# Mutating a minibinder against coproporphyrinogen III oxidase

The target is a bacterial coproporphyrinogen III oxidase: MKIKIRKELFLAIYNNEHFSANDLKSFPLDSDEKEYLSDEYVEKKLKEMSFIGAVLSCGFDKHGDEMFSKGFMFNHIDWEVVDYDNYSEDSNYLSLKRESLLTILQDKQSALSESYSLHKRAWKHFNQLCAQHSELRPCLDQYISEHDNCRLDIKAEMLAVENAITFYKNIKQPVENGS

The starting binder has 77 residues: SAFKFLNFPFVPTEGGIRRLVEAVQRRLDKFGIEGVTEEFLGDIAIHQARENHPDVPLTPEVEAEIRRIAAEVSRAR

Computed backbone of the complex, before any changes:
Amino acid sequence: MKIKIRKELFLAIYNNEHFSANDLKSFPLDSDEKEYLSDEYVEKKLKEMSFIGAVLSCGFDKHGDEMFSKGFMFNHIDWEVVDYDNYSEDSNYLSLKRESLLTILQDKQSALSESYSLHKRAWKHFNQLCAQHSELRPCLDQYISEHDNCRLDIKAEMLAVENAITFYKNIKQPVENGS
Amino acid sequence: SAFKFLNFPFVPTEGGIRRLVEAVQRRLDKFGIEGVTEEFLGDIAIHQARENHPDVPLTPEVEAEIRRIAAEVSRAR
Repeated sequence: MKIKIRKELFLAIYNNEHFSANDLKSFPLDSDEKEYLSDEYVEKKLKEMSFIGAVLSCGFDKHGDEMFSKGFMFNHIDWEVVDYDNYSEDSNYLSLKRESLLTILQDKQSALSESYSLHKRAWKHFNQLCAQHSELRPCLDQYISEHDNCRLDIKAEMLAVENAITFYKNIKQPVENGS
Repeated sequence: SAFKFLNFPFVPTEGGIRRLVEAVQRRLDKFGIEGVTEEFLGDIAIHQARENHPDVPLTPEVEAEIRRIAAEVSRAR
């Protein structure tokens, strides 16, 4: 797995056991000049590395800044260390912000449907136990009610996601009147 | 965390695991990360399940199923 990274950012991470985003943004690029990595570049790279497990959150410093350390993936990455990382390649990052909304909503809808089914099955099993052993009902009624409430909450969220999907698709439908 | 990626419940069924793995692969593609092996896809999917769903225990059986499905998703590309 190959990742391009600015030399200064790589060295700042490699040589420090713990660091925050602010530590990385404050790392000077040139000993004679006070040049720094852009905040956006640091945030982008830190998000990328955190996603794959190259860095992991390990708490907060005294200022409340989230701290990171090298993760399990760091030594498995084929780092392409460069003197310049052209930020115009960040167009993939902007497209990432825009393009996954329908997919995110559809994934959420599918996951909610499975969670609904799981609680429905649990509800059925608790009710079957109560039908077989009526003396258990006082003990199990709370669990039956909890699963029923969970199903209602999930169903409400499913309806909200379904409405969001419908709205998103309607924005994309061609409208042929006049305009 | 400021870097939470997944905004849907994780259910450790085949369908739920496949959604997780496919969501991870889509995000890797958007980052433009090259040379992702089926082993790394599995490692990253397990990492993301732990980070986003600490309430869902990852038994060895669930981890093995994540790796099996990651291999399928990786090979289907």

The site includes the target's first residues (M1 to I3), a helical stretch from E43 to I52, and nearby F68, F72, M73 and H76. The starting binder also reaches target residues between L96 and S115. Every structure and effect on binding here is computed, not measured. Each design is built on, and compared with, the best so far, called the reference.

## L28N and Q48M

We begin with L to N at position 28 and Q to M at position 48. Both original residues lie against target F51, and Q48 also hydrogen-bonds to its backbone. The predicted interface is far less stable. With no reliable pose to inspect, we cannot divide the blame.

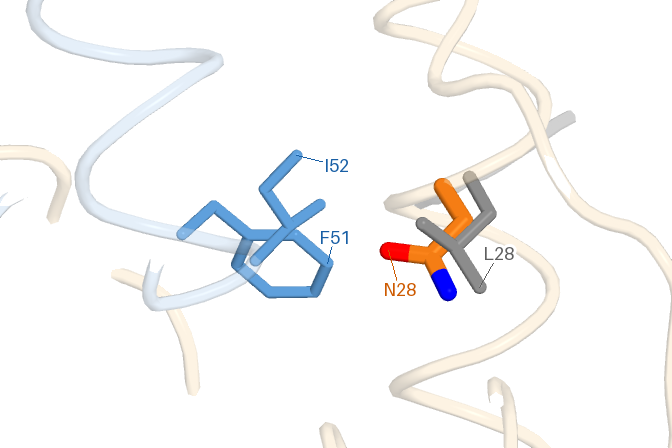
L28N, laid onto the earlier pose near target F51 and I52, with the old side chain gray, the new one orange and target residues blue. Each close-up shows one of several predicted models, with close polar atoms joined by dashes; the description keeps to bonds found in a majority of the models.

## L28F

Here L to F at position 28 is examined alone, again replacing the leucine against target F51. Predicted binding is greatly diminished, and the binder finds no convincing placement. Phenylalanine is hydrophobic too, so this spot probably demands a particular size and shape.

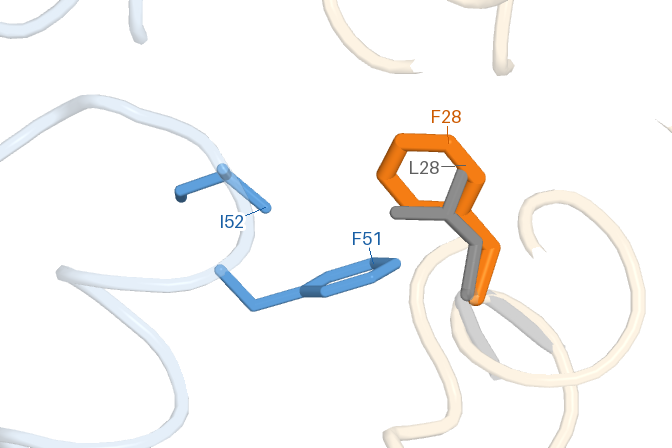
L28F beside target F51 and I52.

## I33T

Binder I33 sits in a loop, touching target M1 and I3. If it changes from I to T, engagement will likely be impaired. Threonine keeps M1 but loses I3, suggesting that a smaller, more polar side chain covers this greasy patch poorly.

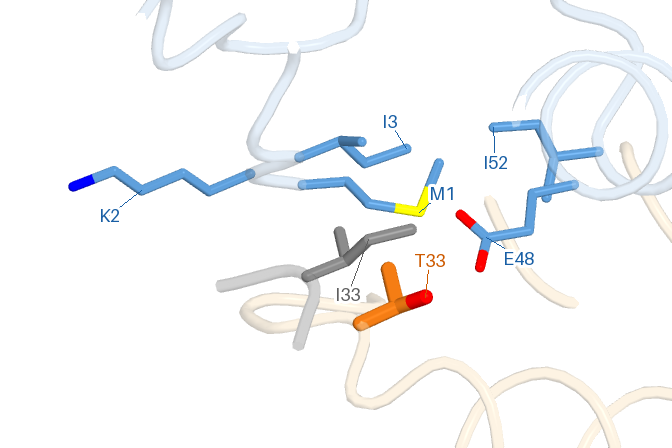
I33T among target M1, K2, I3, E48 and I52.

## L28R and E34W

Binder L28 touches target F51, while E34 pairs backbones with target K2. If you change L to R at position 28 and E to W at position 34, predicted binding goes down. Arginine only grazes F51, and tryptophan loses the K2 pairing. Binder G35, F40 and I44 all let go of target M1, which new contacts elsewhere apparently cannot offset.

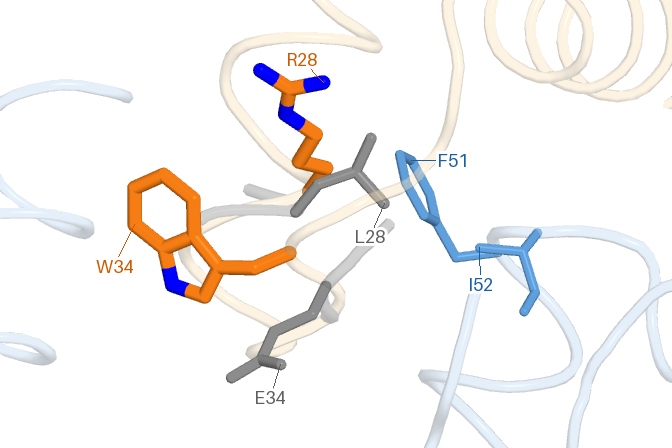
E34W and L28R, with target F51 and I52.

## I33F

Next is I to F at position 33, where isoleucine meets target M1 and I3. All told, the variant is predicted to bind about as well as the reference. The ring keeps both partners and adds target E48 and I52. There seems to be room here, but filling it earns no clear gain, and isoleucine stays.

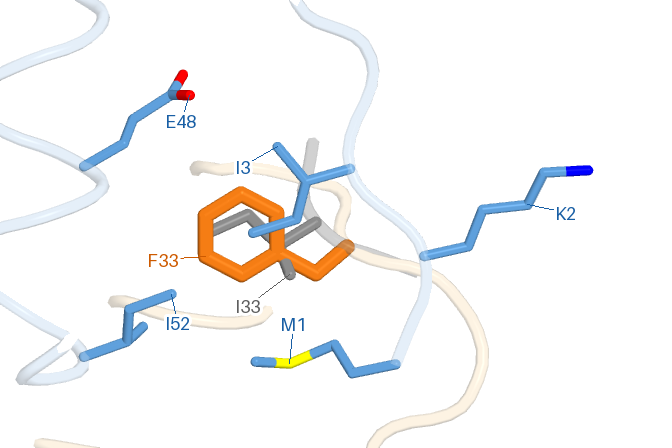
I33F among target M1, K2, I3, E48 and I52.

## F3L and K30Y

This design changes F to L at position 3 and K to Y at position 30. F3 rests on target L46, K47, S50 and F68, while K30 touches target L96 and forms a salt bridge with E99. The pair is expected to leave the binder about as able to bind. Leucine loses L46, tyrosine trades the salt bridge for a hydrogen bond to L96's backbone, and binder R27 gains a salt bridge with target D107. These changes may cancel, and neither mutation is kept.

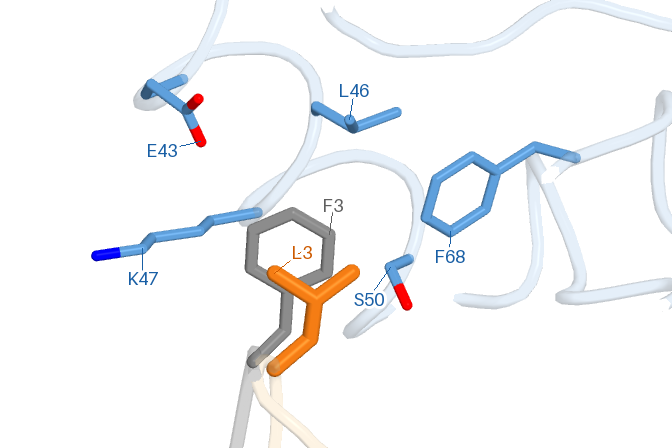
F3L near target L46, K47, S50 and F68.

## R27N and H53F

Now we change R to N at position 27, on the first helix against target F51, and H to F at position 53, a loop residue with no lasting target contact. The predicted interface is more stable, making this the new reference. N27 still touches F51, F53 stays off the target, and binder F8 and I44 lose target A111 and M1, respectively. The contacts don't explain the gain, and neither mutation can claim it alone.

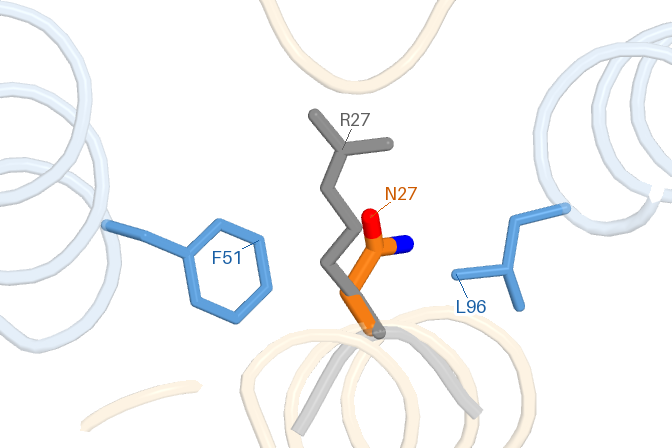
R27N with target F51 and L96.

## F31N

Here F to N at position 31 is examined, replacing a first-helix ring that lies across target E48 and F51. Predicted binding is diminished. Asparagine loses F51 and merely brushes E48, so it is probably too small and polar to stand in for the ring.

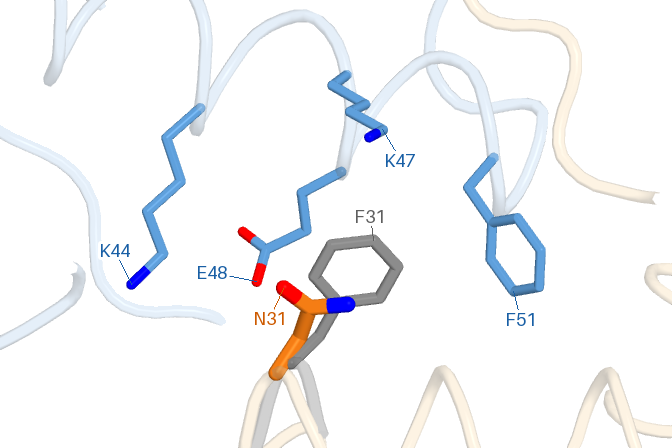
F31N near target K44, K47, E48 and F51.

## F40M

On the second helix, binder F40 meets target M1, M73 and H76. If the binder takes on F to M at position 40, engagement will likely be enhanced. Methionine keeps M1 and M73 but drops H76. Its flexible chain may settle between the two target methionines more comfortably than a rigid ring. This becomes the reference.

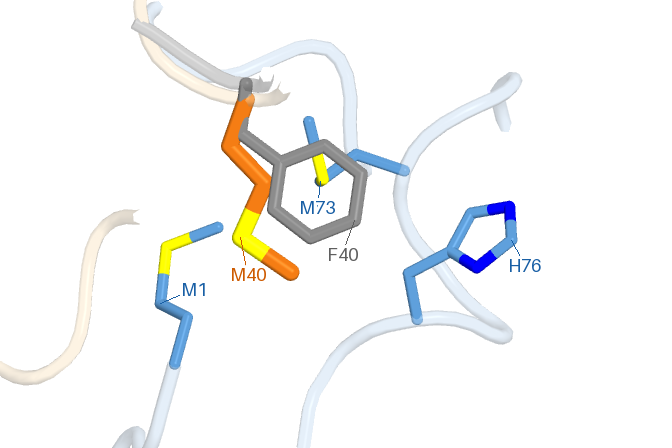
F40M with target M1, M73 and H76.

## D43L and Q48I

Binder D43 skims target F72 and M73, and Q48 touches target F51 and hydrogen-bonds to its backbone. If you change D to L at position 43 and Q to I at position 48, predicted binding roughly stays put. Leucine settles against M73, while isoleucine keeps the F51 contact without the hydrogen bond. Added packing may balance that loss, and the reference stands.

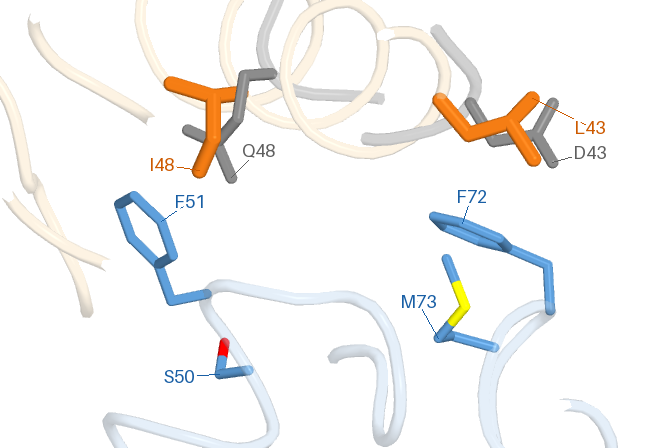
Q48I and D43L near target S50, F51, F72 and M73.

## V36R and D43E

This design changes V to R at position 36, a loop residue on target M1, and D to E at position 43, at the fringe of target F72 and M73. All told, predicted binding is little different. Arginine hardly reaches M1, glutamate only skims F72, and binder M40 picks up target H76. The valine's contact may be dispensable, though neither mutation is carried forward.

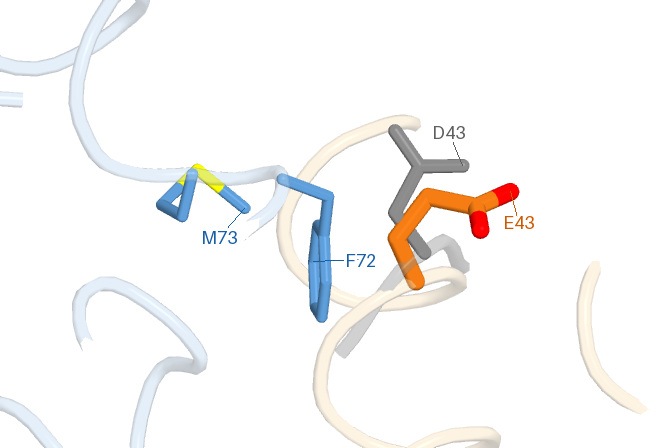
D43E beside target F72 and M73.

## F5K and F31K

Next come F to K at position 5 and F to K at position 31. Both rings touch target F51, with F5 also on target K47 and F31 on target E48. The variant is expected to be much less able to bind. K5 makes no lasting contact, and K31 keeps only F51. Charged chains are probably poor replacements for aromatic cover around this hydrophobic residue.

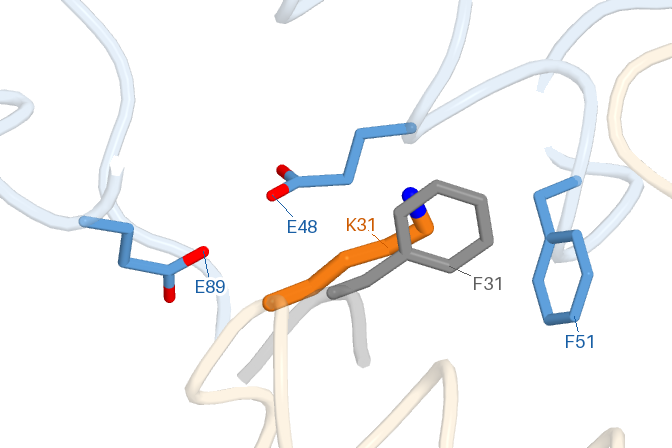
F31K near target E48, F51 and E89.

## N7S and H47N

We change N to S at position 7, which grazes target I104, and H to N at position 47, which touches target G53 and F72 and hydrogen-bonds to the backbone of S50. The predicted interface is about as stable as before. Serine sits clear of the target, and asparagine keeps only F72. Binder I33 and D43 gain target I3 and F72, respectively, perhaps compensating. The reference is unchanged.

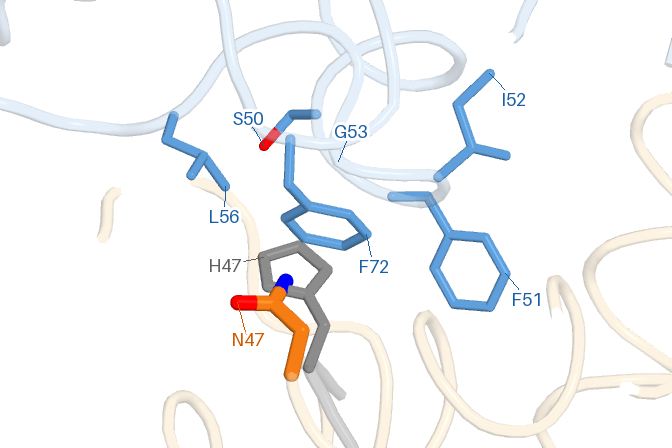
H47N near target S50, F51, G53 and F72.

## I33Y and N52S

Here I to Y at position 33 is examined with N to S at position 52. In the current reference, I33 touches target M1 and E48, while N52 has no lasting target contact. Predicted binding is enhanced, and both mutations are kept.

Tyrosine lies against target M1, I3 and I52 and hydrogen-bonds to E48, while binder M40 gains target H76. Since phenylalanine made little difference earlier, the hydroxyl is an appealing explanation. However, the reference has changed since then, and S52 could contribute without touching the target.

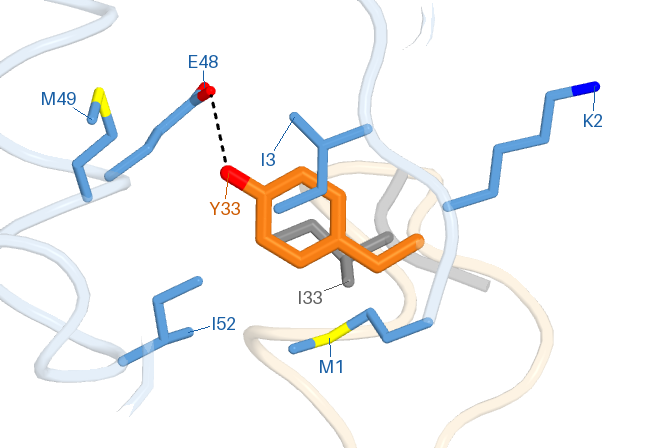
I33Y among target M1, I3, E48 and I52.

## L28E and V36M

Binder L28 rests on target F51, and V36 on target M1. If the binder takes on L to E at position 28 and V to M at position 36, engagement will likely be severely impaired. No trustworthy pose emerges. Burying a charge against F51 is the likelier culprit, since every replacement of L28 has fared poorly, but M36 is not tested alone.

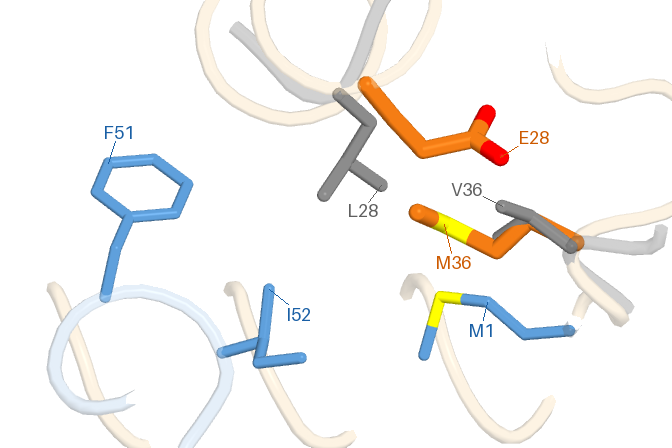
L28E and V36M, laid onto the earlier pose near target M1, F51 and I52.

## F31V and G35S

Binder F31 covers target E48 and F51, and G35 pairs backbones with target M1. If you change F to V at position 31 and G to S at position 35, predicted binding goes down. Serine preserves the pairing, but valine misses F51, and binder Y33 loses its hydrogen bond to E48. Position 31 seems to need reach as well as hydrophobicity, though serine may share the cost.

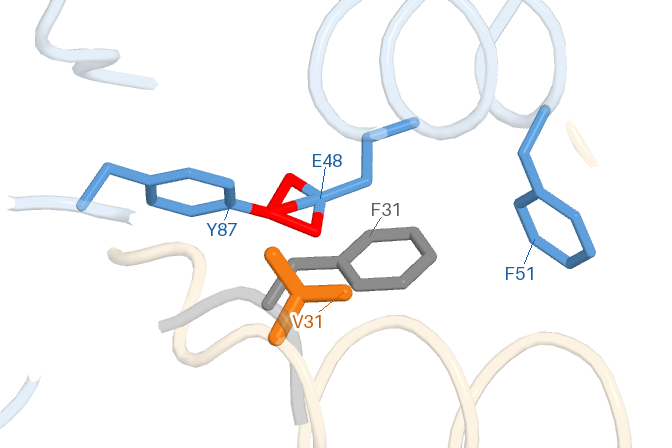
F31V near target E48, F51 and Y87.

## G35Y and D43F

This design changes G to Y at position 35, the backbone partner of target M1, and D to F at position 43, which skims target F72 and M73. All told, the variant is predicted to bind more weakly. Phenylalanine contacts both residues, but tyrosine loses the M1 pairing. Binder M40 also leaves target M73 and H76, and H47 shifts off target F72. The added bulk may push neighbors out of place.

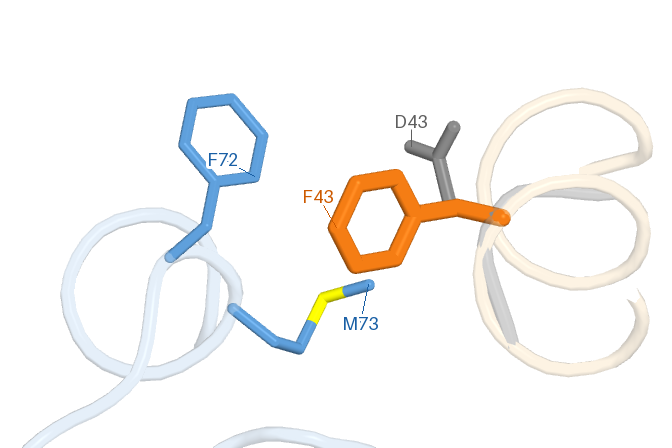
D43F beside target F72 and M73, with the old binder laid onto the new pose.

## What this target wants

The best design carries R27N, I33Y, F40M, N52S and H53F: SAFKFLNFPFVPTEGGIRRLVEAVQRNLDKFGYEGVTEEMLGDIAIHQARESFPDVPLTPEVEAEIRRIAAEVSRAR

It is predicted to bind far better than the start, in a confidently modelled pose.

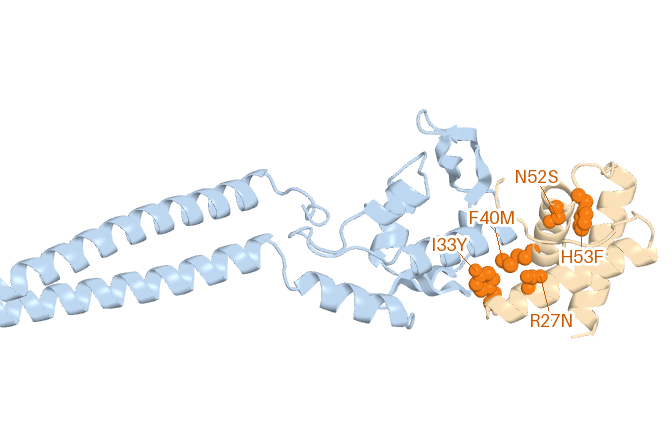
The final complex, with the target pale blue, the binder pale orange and side chains that differ from the start as orange spheres.

The predictions favor a largely hydrophobic collar around target F51, built from binder F5, L6, V24, L28, F31 and I44 and edged by N27 and Q48. Leucine at 28 and phenylalanine at 31 look the most important to keep.

At the target's N-terminus, they favor backbone pairing through binder positions 34 and 35, flexible methionine at 40, and a large side chain at 33. Tyrosine there can both cover the hydrophobic patch and hydrogen-bond to target E48. Binder H47 and Q48 bond to the target's backbone, though each can be replaced alongside another mutation with little predicted cost.

The predictions argue against adding charge at 5, 28 or 31, putting a ring at 28, or shrinking 31 or 33. Bulky residues at 34 and 35 also look risky, although both appear only in paired mutations.